The binder covers a mostly helical surface on a sensor of an ECF-type sigma factor from Tenacibaculum maritimum. Small and nonpolar side chains run along the middle of this surface, with charged ones around the edges.

Target sequence: MTKYDRIMGKTTIITIIFTLFLCRTTMLGQAKKGSKEKIRAYKIAYLTERLDLTEKEASKFWPLYNKYDKAVNELRHESKFKLKKRIAKQGGIAALNESKAKDLFFKIRSLNQQINQISENFYNQLPQILSYKKIIKLEISEREFHRKLIRKLRNKRNFK

Starting binder, a 63-residue minibinder: MSKKKSERKLEKNLKVMAKTKEGIRYLKNLLAALESDDDDEISETIERALRRVLKKAKKKKKQ

Predicted structure:
């Protein structure tokens, strides 16, 4: 009796999870996009408070920053997704042979180099738009935003 | 107090972004993401500022 109920419960649970996964996959494409855009909106509000941009500075800064931020985050998201998927296909890290692990290692290094290059290109353009003090404040503010975002997510989990 | 000043400063910066078609599209994507679920205070402040800026951008386009 209980044994058959557990077997039927597992089958029903697996079917429900698979159905939710299919629905979730369709909505996840939109929800993941929505989540990134939501975080981006929070970051814009945060940087607006921190930087005190003049109208002239803002008109040159925001098109450049928004392009940079989008490019870096798309690269990080795509690479993390592809990396996770490739490792999962092999059965986890322990299942990778050393040759495949070496290939993934060098791909990760190459990706980090590309992200750094995009970041350097962005920051090299900023002195034409902002004082060096504001540029340093931008760099610090991006690090602080990450800490504030993590703290906000932790607070939601603990209480709401 | 501090929230009203913050909202006005945010609106000024969003207004600058709304001066181009690319900026307006970018802001519309942000607003759509905020409207989809969350109702926290920060999200509502940003959403309100985005709505005001995009509404004004529509009026200017009529010219």
């Amino acid at each position: 009796m209980t044994k058959y109920d557990r077997i039927m419960g597992k089958t029903t649970i697996i079917t429900i999870i698979f159905t939710l996964f299919l629905c979730r996959t369709t909505m996840l494409g939109q929800a993941k996009k929505g989540s990134k855009e939501k975080i981006r909106a929070y970051k814009i509000a945060y940087l607006t408070e921190r930087l005190d941009l003049t109208e002239k500075e803002a008109s040159k800064f925001w098109p450049l920053y928004n392009k940079y931020d989008k490019a870096v985050n798309e690269l990080r998201h795509e690479s993390k997704f592809k990396l996770k998927k490739r490792i999962a296909k092999q059965g986890g890290i322990a299942a990778l042979n050393e040759s495949k692990a070496k290939d993934l290692f060098f791909k990760i290094r190459s990706l980090n180099q590309q992200i750094n290059q995009i970041s350097e290109n962005f920051y090299n353009q900023l002195p034409q738009i902002l004082s060096y003090k504001k540029i340093i404040k931008l760099e610090i503010s991006e690090r602080e935003f990450h800490r504030k975002l993590i703290r906000k997510l932790r607070n939601k989990r603990n209480f709401k | 107090m501090s929230k009203k000043k913050s909202e006005r400063k945010l609106e000024k910066n969003l207004k600058v972004m709304a001066k181009t078609k690319e900026g307006i599209r970018y802001l519309k994507n942000l607003l759509a993401a905020l409207e989809s679920d969350d109702d926290d205070e920060i999200s509502e402040t940003i959403e309100r500022a985005l709505r005001r800026v995009l509404k004004k951008a529509k009026k200017k386009k009529k010219q």

All structures and binding effects here are computed, and none is measured. Each variant is built on and compared with the template, the best design so far. Residues belong to the binder unless marked as the target's.

The first variant pairs Leu34 to Phe in helix 2 with Ile46 to Arg in helix 3. Leu34 touches target Lys38 and Ala41; Ile46 touches target Ala41, Tyr42 and Ala45. Predicted binding is far weaker than the template's. No reliable pose emerges. Added bulk or buried charge could disrupt this snug patch, but the two cannot be separated.

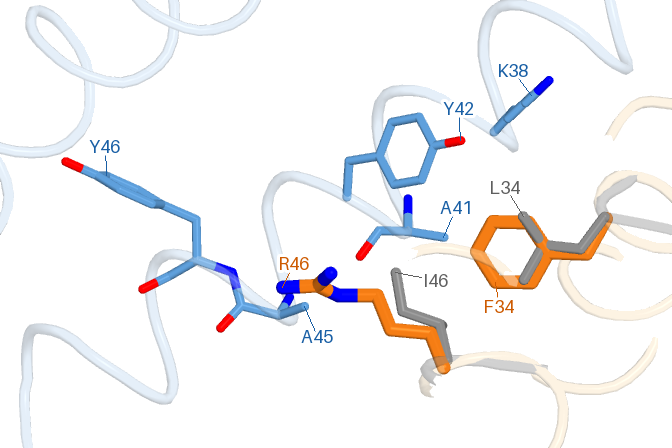
Leu34 to Phe and Ile46 to Arg, overlaid on the template's pose near target Ala41 and Tyr42, with old side chains gray, new ones orange and target residues blue. Here and below, any dashes link polar atoms that lie close in one sampled model; the text follows the consensus of the predictions, so the two can differ.

Helix 1 takes Ser6 to Arg and Val16 to Gln. Ser6 hydrogen-bonds to target Glu49, and Val16 rests on target Ala58 and Ser59. This variant is predicted to bind worse. Its placement is uncertain, and neither replacement can be singled out.

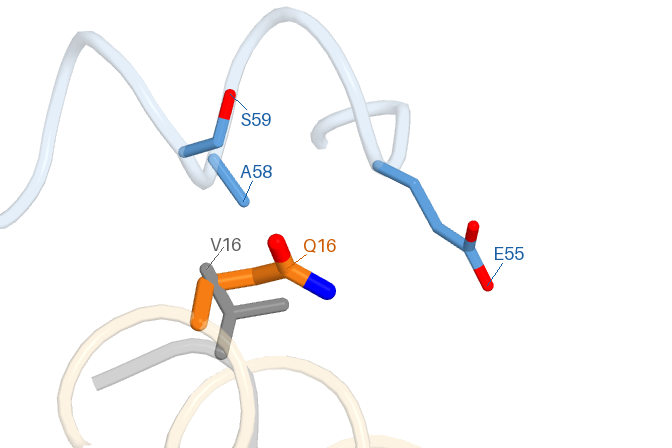
Val16 to Gln near target Glu55, Ala58 and Ser59.

If we introduce Val16 to Trp alone, at that same contact, we see much looser predicted binding. The model finds no dependable pose. A site formed by small residues may favor compact valine over longer side chains.

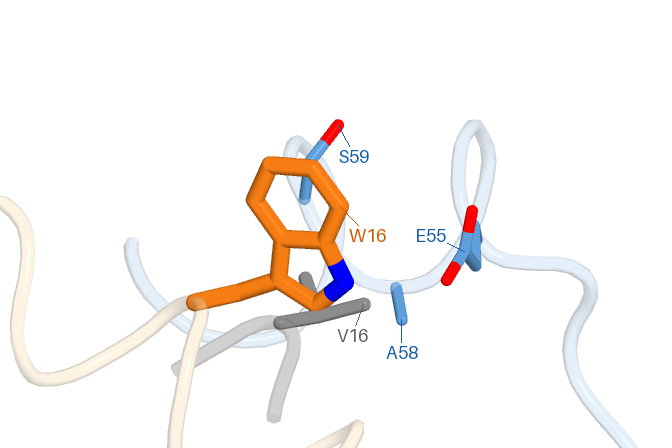
Val16 to Trp near target Glu55, Ala58 and Ser59.

Leu10 to Met alters a helix 1 residue lying against target Ala45 and Thr48. Computed affinity falls sharply. With no trustworthy pose, the cause is unclear, though methionine's unbranched chain may fit less closely.

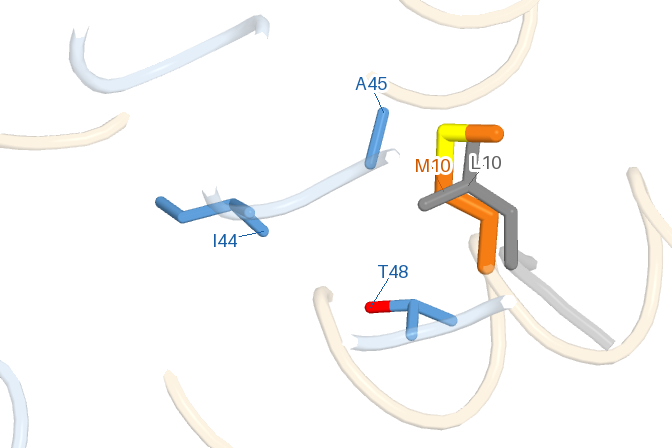
Leu10 to Met near target Ile44, Ala45 and Thr48.

Leu10 to Gln puts an amide at the same spot. Modelled binding is far weaker than the template's. The pose is again unresolved. Since both a polar and a nonpolar substitute fare badly, leucine's shape seems to matter.

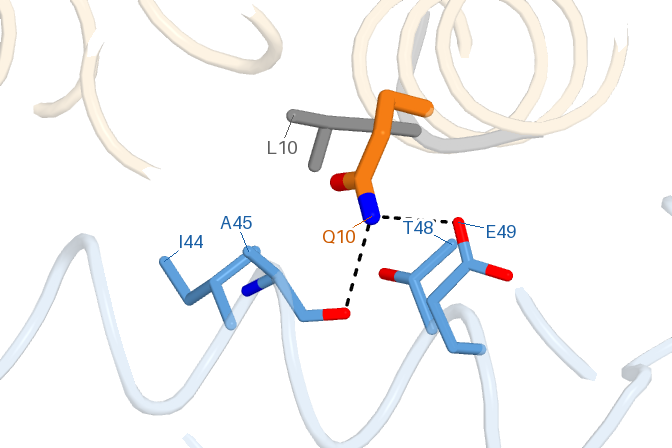
Leu10 to Gln near target Ala45, Thr48 and Glu49.

Lys12 to Met changes a helix 1 residue with no steady target contact. The variant is expected to bind better and becomes the template. Met12 lies against target Thr54, Glu55 and Ala58. The added nonpolar packing apparently outweighs the loss of Lys19's salt bridge to target Glu55 and Tyr26's hydrogen bond to target Asn66.

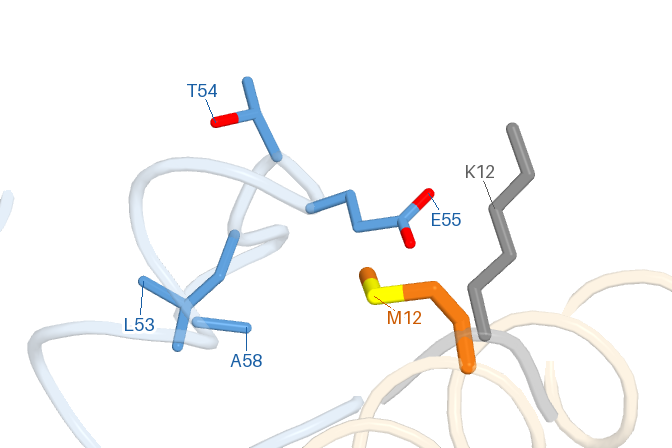
Lys12 to Met near target Thr54, Glu55 and Ala58.

Lys9 to Glu in helix 1 comes with Asp40 to Glu in the loop before helix 3. Lys9 pairs with target Asp52, while Asp40 hydrogen-bonds to target Tyr42 and pairs with target Lys152. With both introduced, we expect looser binding. Glu40 keeps the salt bridge but loses the hydrogen bond, and Glu9 brings like charge close to target Asp52. Repulsion is a plausible cause, though not isolated.

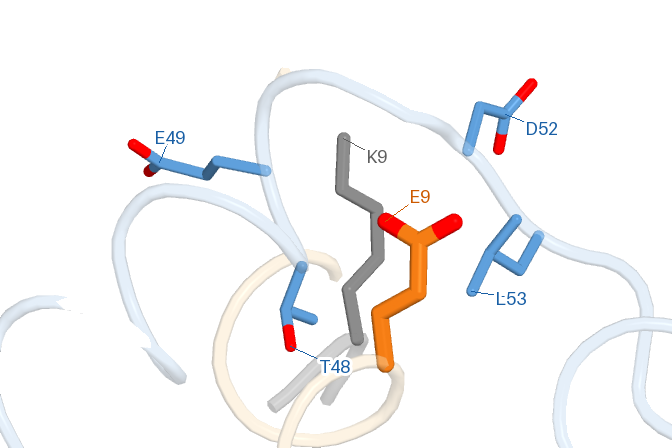
Lys9 to Glu near target Thr48, Glu49 and Asp52.

Asp40 to Asn removes the charge facing target Tyr42 and Lys152. Predicted affinity is maintained, and the template stays. Asn40 only grazes target Tyr42, and Leu30 loses contact with target Arg40. Asp40's polar bonds seem to add little, perhaps because water competes for them.

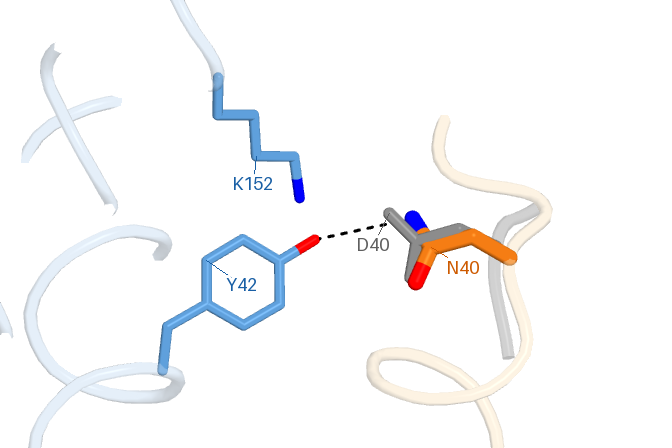
Asp40 to Asn near target Tyr42 and Lys152.

Lys9 to Leu replaces the partner of target Asp52 with a hydrocarbon. Computed binding is on par with the template's, and the template is kept. Leu9 just brushes target Thr48 and Asp52, suggesting that this salt bridge is dispensable.

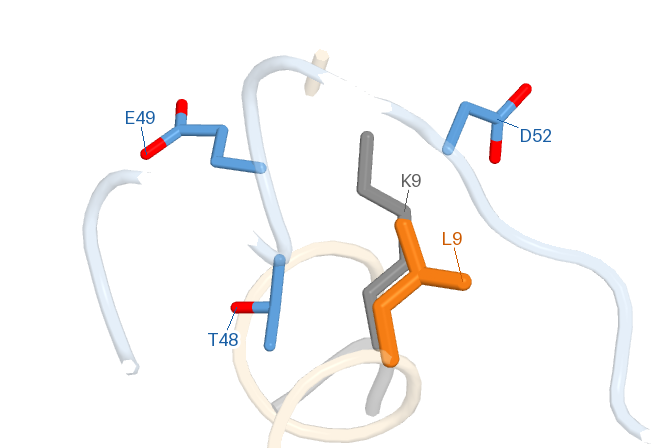
Lys9 to Leu near target Thr48, Glu49 and Asp52.

Asp37 to Glu lengthens a loop residue that has no stable target contact in this template. The variant is predicted to bind worse. Glu37 leans on target Lys38, and Asp40 loses its bridge to target Lys152. Asn40 did without that bridge, so the contacts leave the decline unexplained.

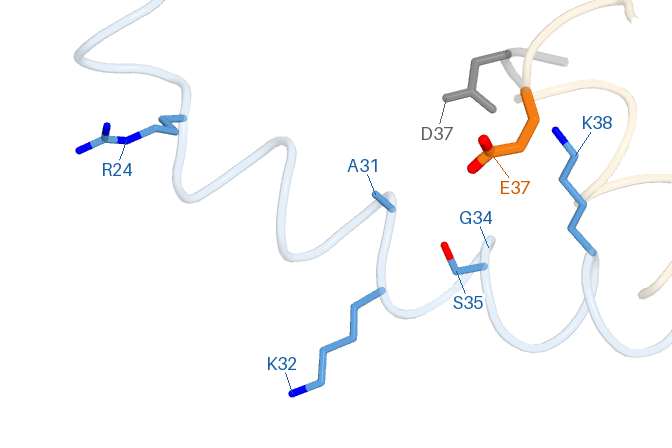
Asp37 to Glu near target Gly34, Ser35 and Lys38.

Lys9 to Met and Lys19 to Arg both fall in helix 1, where Lys9 pairs with target Asp52 and Lys19 skims target Glu55. Introducing them gives steady predicted binding, and neither is retained. Met9 touches target Asp52 and Arg19 bridges to target Glu55, but Ser6's bond to target Glu49 and Asp38's bridge to target Lys38 disappear. Gains and losses may cancel.

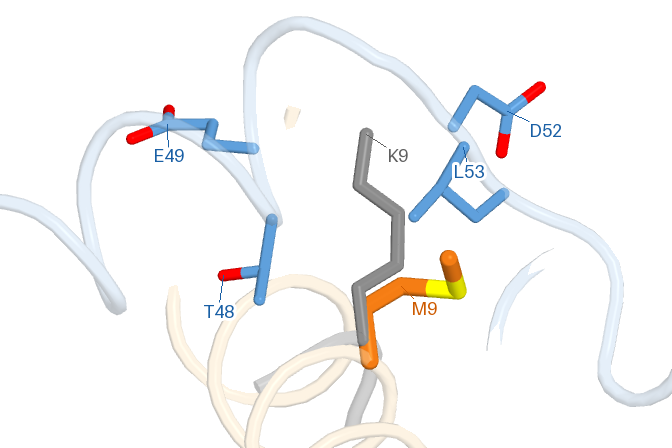
Lys9 to Met near target Thr48, Glu49 and Asp52.

Ile42 to Glu places an acid in helix 3, where isoleucine packs against target Tyr42. Modelled affinity increases, and this becomes the template. Glu42 keeps the ring contact and adds a salt bridge to target Lys152, although Leu30 slips off target Arg40. Glutamate likely suits this edge because its stem can pack while its tip reaches positive charge.

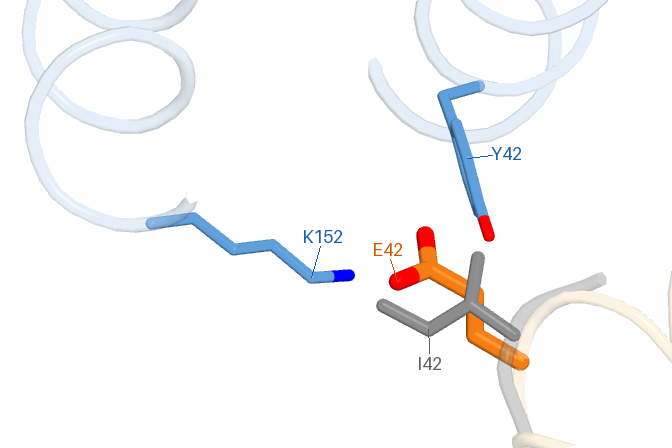
Ile42 to Glu near target Tyr42 and Lys152.

Leu30 to Gln alters a helix 2 contact with target Glu37 and Ala41. Predicted binding is level with the template's, so leucine stays. Gln30 touches target Arg40 and Ala41, while Asn29 picks up target Glu37. The charged surroundings may accommodate either side chain.

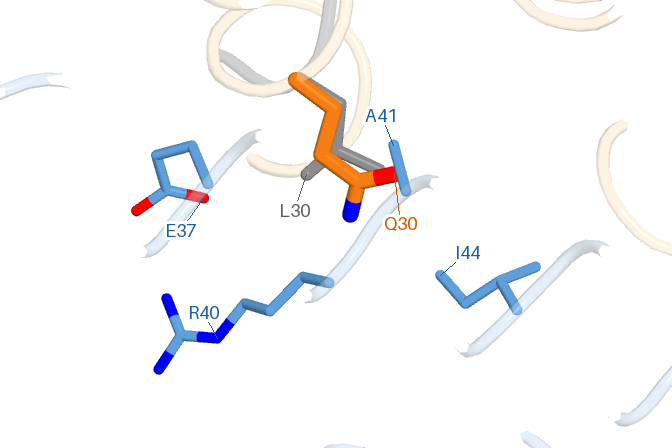
Leu30 to Gln near target Glu37, Arg40 and Ala41.

Tyr26 to Trp enlarges the helix 2 ring lying on target Arg40, Ile44 and Asn66. This variant is expected to bind less well. Trp26 has the same partners, and Leu30 regains target Arg40, so the contacts offer no explanation. The larger ring may fit awkwardly.

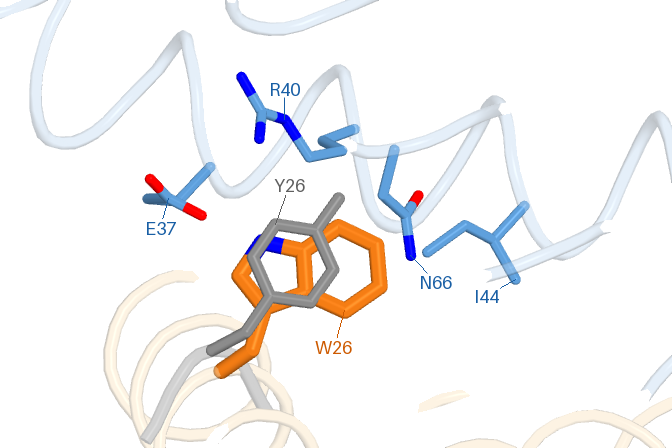
Tyr26 to Trp near target Arg40, Ile44 and Asn66.

If we introduce Ser43 to Trp, at a helix 3 contact with target Tyr42, we see far looser computed binding. Trp43 reaches target Lys38, Tyr42 and Lys152, and Asp38 gains a bridge to target Lys156. Despite these extra contacts, the indole may crowd a space suited to serine.

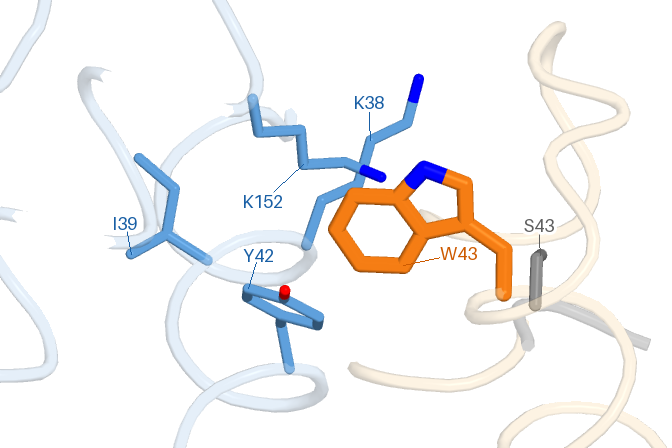
Ser43 to Trp near target Lys38, Tyr42 and Lys152.

Asp38 to Trp changes a loop residue that hardly meets target Lys38. Predicted affinity drops steeply. Trp38 packs against target Lys38 and Lys156, and Leu30 again touches target Arg40. A bulky ring may sit poorly among these lysines or distort the loop.

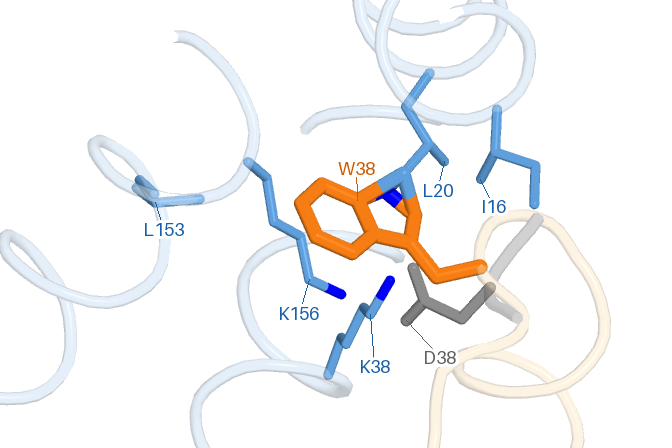
Asp38 to Trp near target Lys38 and Lys156, with the template overlaid on the variant's pose.

Ser6 to Arg returns, now with Asp38 to Ala. Ser6 hydrogen-bonds to target Glu49, and Asp38 grazes target Lys38. Modelled binding is stronger than the template's, and both replacements are kept. Arg6 packs against target Glu49 and forms a salt bridge with it, while Ala38 has no lasting contact. The new charge pair may help, but neither replacement is tested alone. The result hints that Gln16 was the liability in the earlier pairing, although the template has since changed.

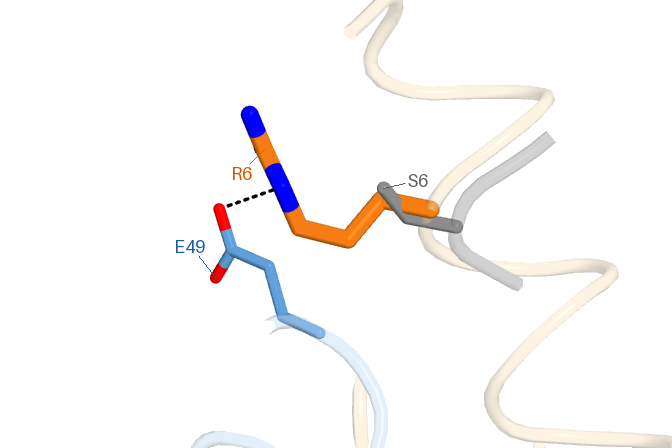
Ser6 to Arg beside target Glu49.

This last variant is the best overall, carrying Ser6 to Arg, Lys12 to Met, Asp38 to Ala and Ile42 to Glu. It has a confidently modelled interface and is predicted to bind far better than the starting design.

Final binder: MSKKKRERKLEMNLKVMAKTKEGIRYLKNLLAALESDADDEESETIERALRRVLKKAKKKKKQ

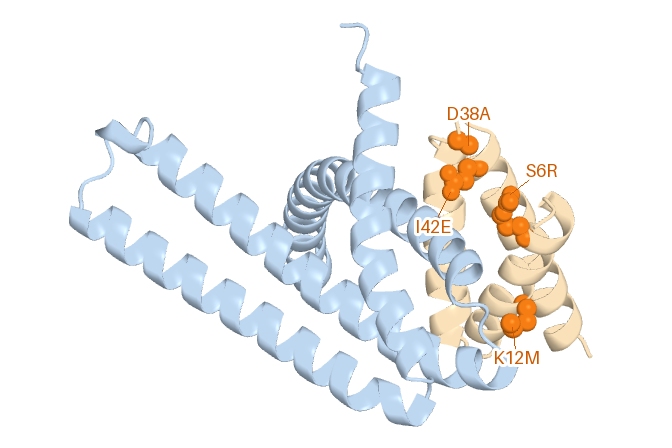
The final complex, with the target pale blue, the binder pale orange and side chains that differ from the start as orange spheres.

The predictions favor a close-fitting nonpolar center: Leu10 on target Ala45, Val16 on target Ala58 and Ser59, and Tyr26 on target Ile44, with methionine at position 12 extending the packing. Leu34 and Ile46, tested only together, flank target Ala41. Asn13 and Met17 meet target Trp62 but remain untested.

At the edges, they favor complementary charge. Glutamate at position 42 reaches target Lys148 and Lys152 in the final model, and arginine at position 6, accompanied by alanine at 38, pairs with target Glu49. Positions 9, 30 and 40 tolerate the neutral replacements tried.

The predictions argue against tryptophan at positions 16, 26, 38 and 43, methionine or glutamine at 10, glutamate at 37, and probably an acid facing target Asp52. On this surface they favor side chains that match the available space and charge over those that simply touch more of the target.